Interviewer: The target is a putative nucleotidyltransferase from Actinomycetes: MTDEEIDSIVGRIVEVARPERVLMFGSYAKGRATVNSDLDLLVVMPTDAPALVRASEVEPYLGGWAVPVDLHFVTAEELEEYGREEHHFLHSVLRSGQTLYQRDRESGA

The starting antibody Fv, numbered sequentially along each chain, is: VH: EVQLVESGGGLVQPGGSLRLSCSASGFTFRVWHMHWVRQVPGKGLVWISFTNQDGDRTAYADSVRGRFIISRDNAKNTLYLEMNNLRGEDTAVYYCARINPRRADWGQGTLVTVSS VL: DIQLTQSPDSLAVSLGERATINCKSSQSLYDEELGSNQLNWYQQRPGQPPRLLIHWEDRRASGVPDRFSGSGFGTDFTLTITSLQAEDVAIYYCQQTFSKPYTFGQGTKLEIK

Predicted complex (target, then binder):
């Protein structure tokens, strides 16, 4: 998958989901992707929905992808809390992932 | 395929005004933060201004605050810099940039010369 | 405003050798919410706009060769170029994105010895 394709995918996600942050992880982030690899993305957004149903509330509005994309939806609070837990999935994403999008934050103001 | 094309540079007298435009294509312009960065020929990069995706949050370097106005028109995929009360120190190449965590895209720049 | 000071201002390195460029920040660039140091490295070849090499301290941008690497923490950061090639002749800048204004270092000119 090309960088232009990844940039386009991220742009659609940002437009529809209005996330705070999008991270790429897994084989693409490690530079080990093959033709059979999925693009793994963590989408950080505010939501009251339980984890199991988050995808069904967002993915229908994104349309389809020509390539395999796997979306994971979390809140910023979950990422902060569980990202510090050494054995947690989100810790692994923060450690080895790459941020593709970060919403502007009011820092220090 | 991503392209940023600046225009509107030229020669202007001190105290004058100039409006720069940056035409964007090849990406979803309206969801990305945008920046202006300038470079005096032969010198380093200087960050000038920022706008968020909606245009409702902006920031400026102290050297231009109150004189320059960044804006965007998401329907036209265009970023703007209105420059007022120009000074000799504003002479530079002005770059339009998308600065993302993993990816940055820059235009070729437009030269602004402030000279009497 | 956060000041970034690069060292050296210029250096000459033989082809195939290692170049090291340092960037020191007037305050910490570590963002606890993002889990990262908010420092980027750019390459600017003569007559071209800047090119992103390293984002958030140590993460190579897309299409950047493995010979470029970033390291550091807090206030002290390093760009390392191994196996130096003729195409690496450029000026290198660090930039912080921790707080606005998003300042750049003064630049480091790299030449082939």
């Amino acid at each position: 998958m090309t960088d232009e394709e990844i940039d386009s995918i991220v742009g659609r996600i940002v437009e529809v989901a209005r996330p705070e942050r999008v991270l790429m992880f897994g084989s693409y982030a490690k530079g080990r992707a093959t033709v059979n690899s999925d693009l793994d993305l963590l989408v950080v957004m505010p939501t009251d929905a339980p984890a199991l149903v988050r995808a069904s509330e967002v993915e229908p509005y994104l349309g389809g992808w020509a390539v395999p994309v796997d979306l994971h939806f979390v809140t910023a609070e979950e990422l902060e809390e569980y990202g510090r837990e050494e054995h947690h999935f989100l810790h692994s994403v923060l450690r080895s992932g790459q941020t593709l999008y970060q919403r502007d934050r009011e820092s220090g103001a | 395929e991503v392209q940023l094309v600046e225009s509107g540079g030229g020669l202007v007298q001190p105290g004058g005004s100039l409006r720069l435009s940056c035409s964007a294509s090849g990406f979803t312009f309206r969801v990305w933060h945008m920046h202006w960065v300038r470079q005096v020929p032969g010198k380093g990069l200087v960050w000038i201004s920022f706008t968020n995706q909606d245009g409702d949050r902006t920031a400026y370097a102290d050297s231009v605050r109150g004189r320059f106005i960044i804006s965007r028109d998401n329907a036209k995929n265009t970023l703007y810099l209105e420059m007022n009360n120009l000074r000799g120190e504003d002479t530079a190449v002005y770059y339009c940039a998308r600065i993302n965590p993993r990816r940055a895209d820059w235009g070729q720049g437009t030269l602004v010369t402030v000279s009497s | 405003d956060i000041q970034l000071t690069q060292s050296p201002d210029s250096l000459a390195v033989s082809l195939g050798e290692r170049a090291t460029i340092n960037c020191k920040s007037s305050q910490s660039l570590y963002d606890e919410e993002l889990g990262s140091n908010q420092l980027n490295w750019y390459q600017q070849r003569p007559g071209q706009p800047p090119r992103l090499l390293i984002h958030w301290e140590d993460r190579r941008a897309s299409g950047v060769p493995d010979r470029f690497s970033g390291s550091g923490f807090g206030t002290d950061f390093t760009l390392t170029i191994t196996s130096l090639q003729a195409e690496d002749v450029a000026i290198y800048y660090c930039q912080q994105t921790f707080s606005k204004p998003y300042t750049f270092g003064q630049g480091t000119k790299l030449e082939i010895k």

Designer: All structures and binding changes here are computed predictions, not laboratory measurements.

Interviewer: How do heavy-chain F50->A and R57->L change binding? F50 rests against target D104, and R57 forms salt bridges with target D104 and E106.

Designer: They erode predicted binding severely. The antibody cannot be placed reliably, perhaps because this acidic loop loses both an aromatic surface and a positive partner.

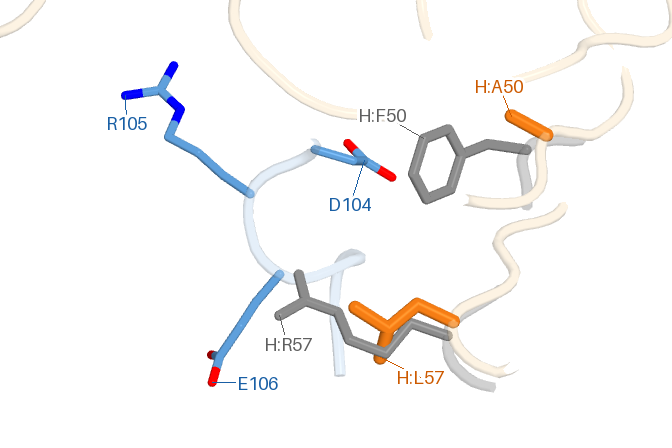
Heavy-chain F50->A and R57->L, old side chains in gray and new in orange, with target D104, R105 and E106 in blue. These views use one predicted model apiece and draw its polar contacts as dashes; a bond that most other predictions lack is treated as absent in the text.

Interviewer: Do heavy-chain W32->F and P101->R leave affinity intact? W32 lies against target V10 and Y101, and P101 against target T99.

Designer: No, predicted affinity drops sharply, and no dependable pose emerges. The smaller ring may leave a gap, or arginine may disturb a loop shaped by proline.

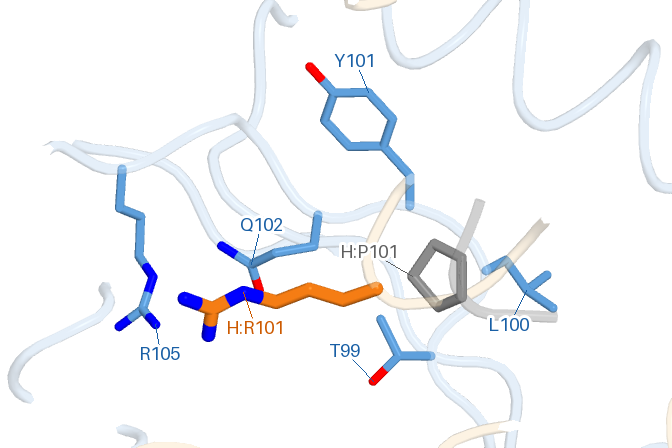
Heavy-chain P101->R, overlaid on the earlier pose, with target T99 to Q102.

Interviewer: Back at the contacts with target D104 and E106, are heavy-chain F50->Y and R57->S worth it?

Designer: Probably not; binding is predicted to fall. Tyrosine keeps the packing and adds a hydrogen bond to target D104, which serine only grazes. Losing the long, positive side chain beside target E106 may outweigh that bond.

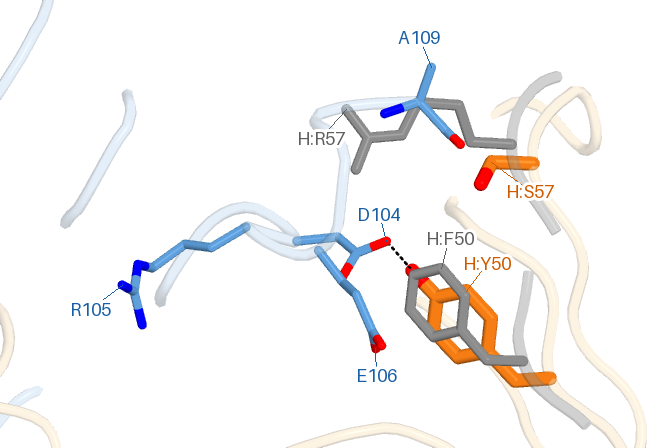
Heavy-chain F50->Y and R57->S with target D104 to E106.

Interviewer: Would I regret ordering heavy-chain D54->N with light-chain D31->E? The aspartates pair with target R18 and R105, respectively.

Designer: Probably; modelled binding gets worse. Glutamate preserves its salt bridge, while neutral asparagine hardly reaches target R18, making that lost pair the likelier cause.

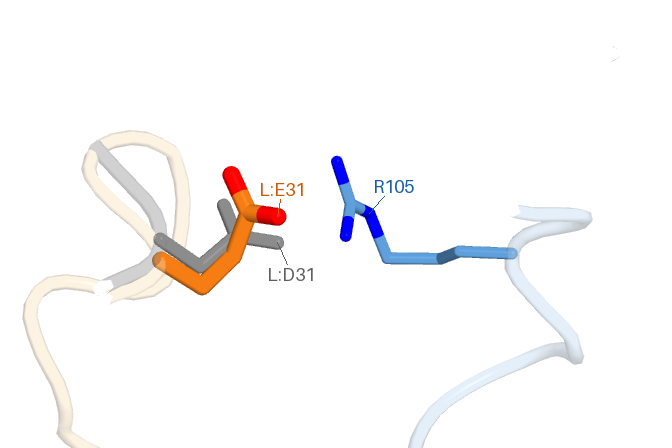
Light-chain D31->E with target R105.

Interviewer: Tell me whether heavy-chain F50->K with light-chain E33->Q affects binding. F50 contacts target D104, and E33 pairs with target R105.

Designer: It seems to: predicted binding weakens greatly. Without a trustworthy pose, I can only suspect the lost ring, the lost charge, or both.

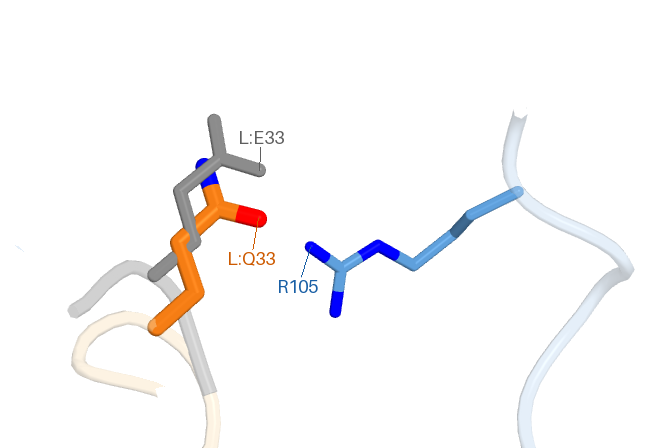
Light-chain E33->Q with target R105.

Interviewer: Choose a label for heavy-chain R102->W with light-chain G35->Q: beneficial, detrimental or neutral. R102 pairs with target D3 and contacts target M24, Q98 and L100, while G35 has no stable partner.

Designer: Beneficial, by prediction, so this becomes the best design so far and both mutations carry forward. Tryptophan lies against target D3, I6, D7 and L100, while glutamine skims target R84 and L94. The ring may suit this partly hydrophobic patch, but other contacts also change, and neither mutation is isolated.

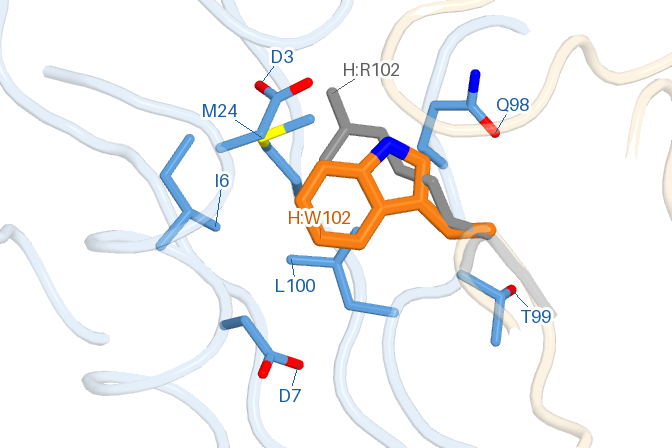
Heavy-chain R102->W with target D3, I6, D7 and L100.

Interviewer: What do light-chain D31->Q and L34->G do to binding? Both original residues contact target R105, the aspartate through a salt bridge.

Designer: They leave predicted binding about as is and are not kept. The pose shifts and glutamine loses contact, but glycine's backbone hydrogen-bonds to target L94, R95 and Q98, possibly compensating.

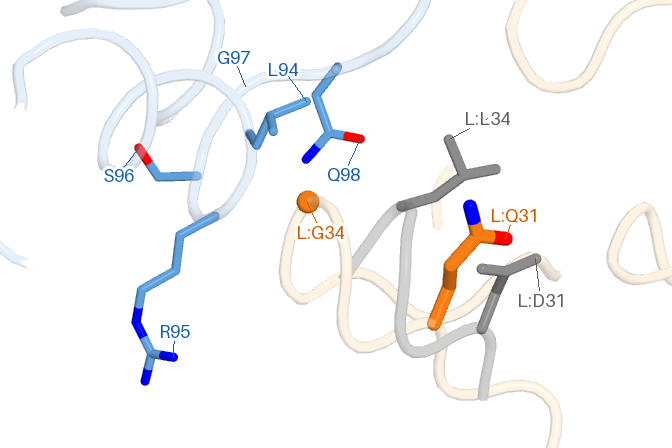
Light-chain D31->Q and L34->G, the old binder overlaid on the new pose, with target L94 to Q98.

Interviewer: Does affinity survive heavy-chain R30->Y with light-chain F98->W? R30 pairs with target E15, and F98 brushes target S107.

Designer: Not fully; predicted affinity drops. Tyrosine hydrogen-bonds to target E15, and tryptophan contacts target S107 and G108. These may be poor substitutes for the salt bridge.

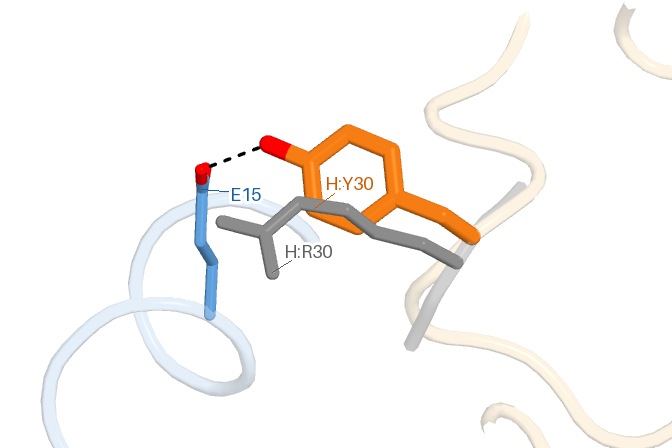
Heavy-chain R30->Y with target E15.

Interviewer: Is heavy-chain R98->Y with light-chain S99->D worthwhile? R98 forms a salt bridge with target D7, and S99 grazes target S107.

Designer: Probably not; a large loss is predicted. Aspartate gains a hydrogen bond to target S107, but tyrosine scarcely meets target D7. The broken charge pair is the likelier culprit.

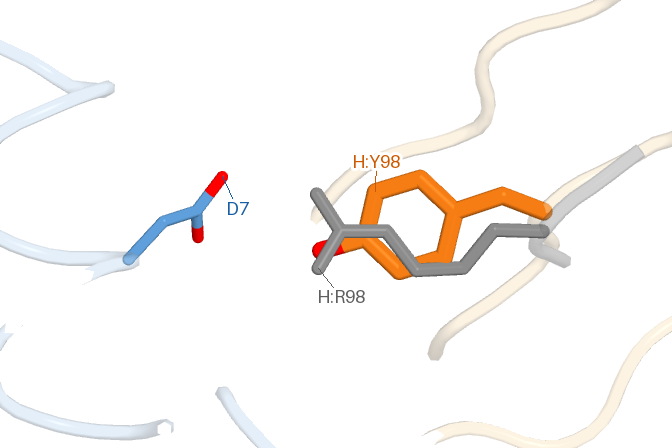
Heavy-chain R98->Y with target D7.

Interviewer: Would I regret light-chain R60->Y and S99->P? R60's backbone hydrogen-bonds to target Q98, and S99 just reaches target S107.

Designer: Not really; predicted binding is about unchanged, so the best design so far stands. The backbone bond survives, presumably because it needs no particular side chain, and proline settles against target S107.

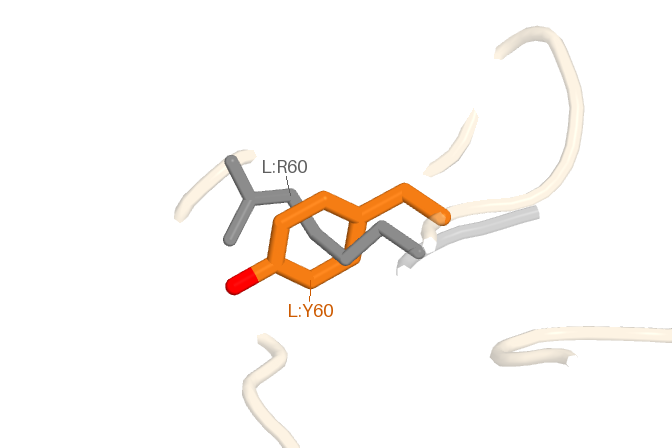
Light-chain R60->Y, with no target residue near enough to draw.

Interviewer: Does heavy-chain R98->K with light-chain K100->R affect binding? The originals pair with target D7 and D104, respectively.

Designer: It seems to: modelled binding weakens. Both salt bridges persist, and the new arginine adds one to target E106. Other contacts come and go without clearly explaining the loss.

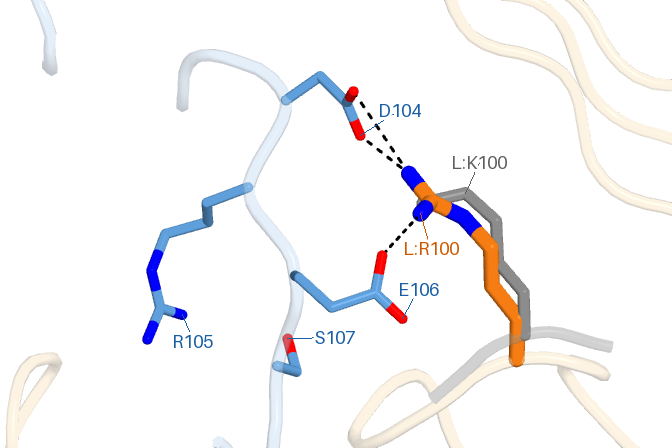
Light-chain K100->R with target D104 to S107.

Interviewer: Which label fits heavy-chain T28->I and H33->D? T28 skims target G11 and E15. H33 rests on target R103 and D104, hydrogen-bonding to the latter's backbone.

Designer: Beneficial in the predictions, making this mutant the best design so far. Isoleucine fits against target G11, R12 and E15, while aspartate sits near the like-charged target D104. Better packing on the helix may outweigh that repulsion, though the two effects cannot be separated.

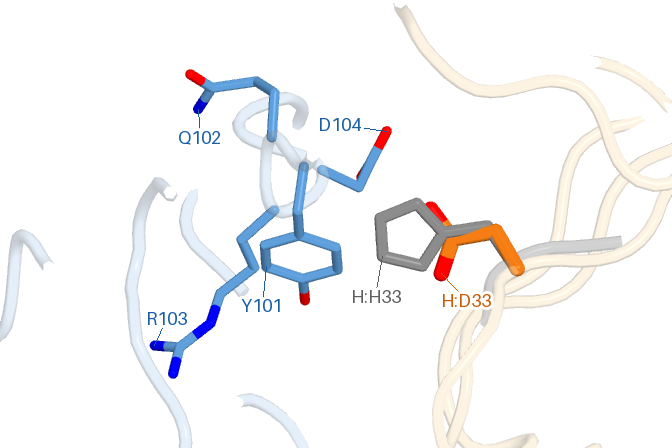
Heavy-chain H33->D with target Y101 to D104.

Interviewer: How does heavy-chain R98->N with light-chain K100->R change binding? Again, the original partners are target D7 and D104.

Designer: It erodes predicted binding. The new arginine pairs with target D104 and E106, but asparagine makes no lasting contact. Leaving target D7 without its salt bridge is probably the cost.

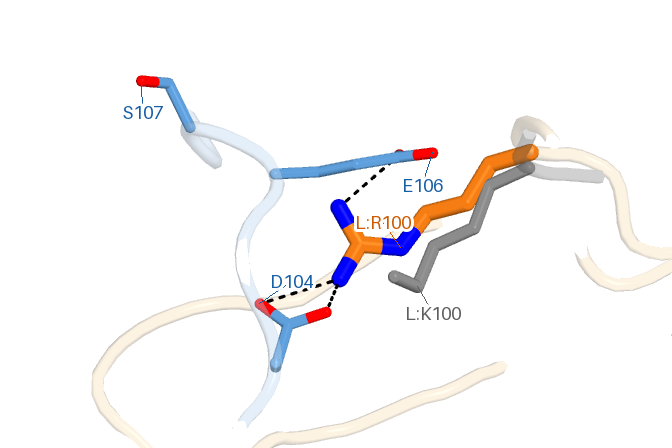
Light-chain K100->R with target D104, E106 and S107.

Interviewer: Does heavy-chain W102->S with light-chain K100->R leave affinity intact? W102 covers target D3, I6, D7, Q98 and L100, and K100 pairs with target D104.

Designer: Yes, predicted affinity holds, though the mutant is not kept. Serine still contacts target Q98 and L100 and hydrogen-bonds to the backbone of target T99, while arginine maintains the salt bridge. The large ring thus seems dispensable here, and the earlier losses involving light-chain K100->R point more toward heavy-chain position 98.

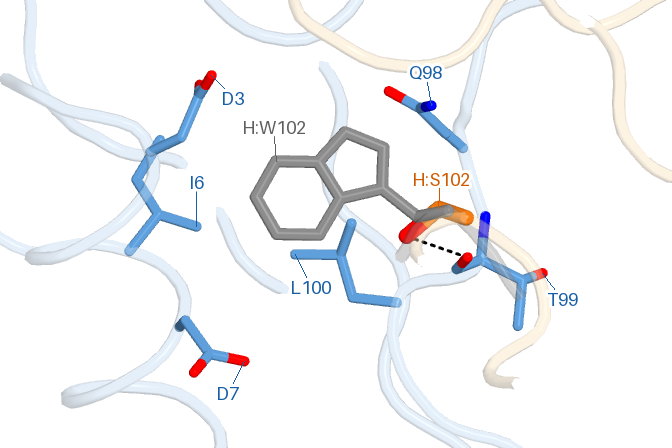
Heavy-chain W102->S with target D3, I6, D7 and Q98 to L100.

Interviewer: Is heavy-chain R57->K with light-chain L34->R worth it? R57 now pairs with target D104 and leans on target E106, while L34 contacts target Q102 and R105.

Designer: Not for binding; little change is expected, and neither carries forward. Lysine loses the salt bridge but stays against target E106. Arginine hydrogen-bonds to the backbone of target R103, yet approaches the positive target R105. Gains and losses may cancel.

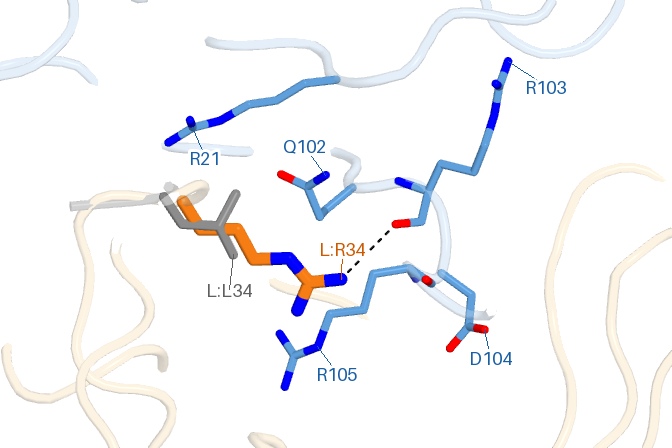
Light-chain L34->R with target R21 and Q102 to R105.

Interviewer: Would I regret heavy-chain F27->K and N100->Q? F27 brushes target D7, and N100 has no consistent contact.

Designer: Not really; computed binding is about the same, and the best design so far stays. Lysine pairs with target E4 and D7, and glutamine contacts target Y101 and Q102. Lost packing on target V10 and G11 may offset this.

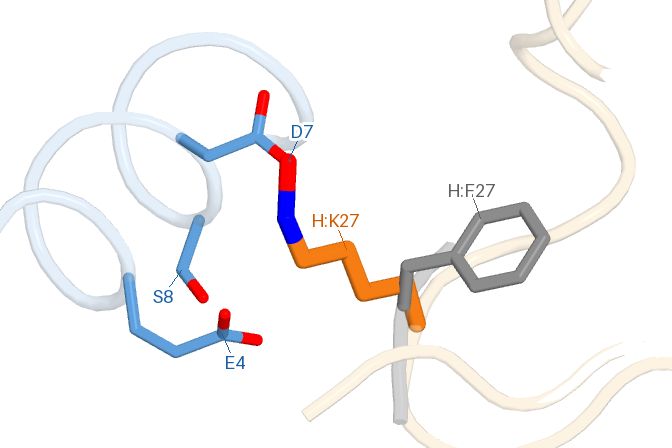
Heavy-chain F27->K with target E4, D7 and S8.

Interviewer: Tell me whether heavy-chain Q53->W and N100->Y affect binding. Q53 lightly contacts target V14, R18, Y101 and R103, while N100 lacks a steady partner.

Designer: They seem to: predicted binding is far weaker. No reliable pose emerges, possibly because the bulky rings crowd the interface.

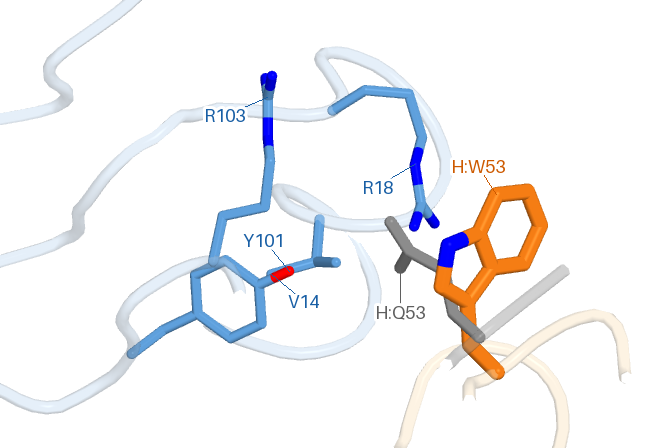
Heavy-chain Q53->W with target V14, R18, Y101 and R103.

Interviewer: Which design is best overall?

Designer: The one with heavy-chain T28->I, H33->D and R102->W plus light-chain G35->Q. It is predicted to bind far better than the start, with a confidently modelled interface.

Its sequence is: VH: EVQLVESGGGLVQPGGSLRLSCSASGFIFRVWDMHWVRQVPGKGLVWISFTNQDGDRTAYADSVRGRFIISRDNAKNTLYLEMNNLRGEDTAVYYCARINPWRADWGQGTLVTVSS VL: DIQLTQSPDSLAVSLGERATINCKSSQSLYDEELQSNQLNWYQQRPGQPPRLLIHWEDRRASGVPDRFSGSGFGTDFTLTITSLQAEDVAIYYCQQTFSKPYTFGQGTKLEIK

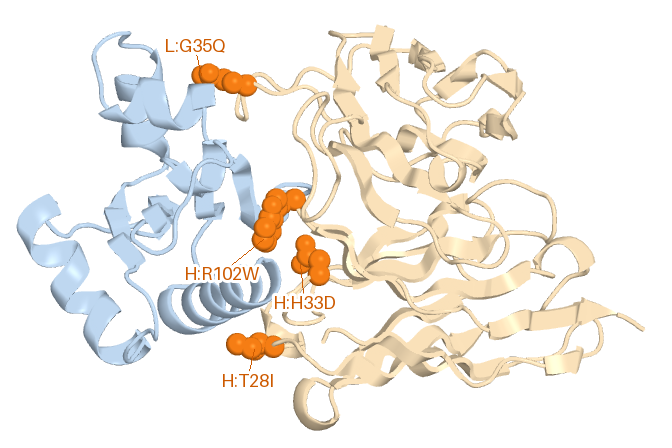
The final complex, with the target pale blue, the binder pale orange and the mutated side chains as orange spheres.

Interviewer: What does this target want from a binder?

Designer: Mutations come in pairs, so individual roles are inferences. Along the target's first helix and just beyond, the predictions favor complementary charges: heavy-chain R98 for target D7, heavy-chain R30 for target E15, and heavy-chain D54 for target R18. At the acidic loop holding target D104 and E106, they favor aromatic heavy-chain F50, with arginine or lysine at heavy-chain 57 and light-chain 100.

They also favor hydrophobic packing from heavy-chain I28, W32 and P101. Heavy-chain 102 contacts target L100, and either tryptophan or serine appears to serve there.

The predictions argue against replacing heavy-chain R98, even with lysine, against neutralizing the other heavy-chain charges just named, and against placing large rings at heavy-chain 53 and 100 together. Extra contacts alone do not ensure better predicted binding, especially when they cost an existing charge pair.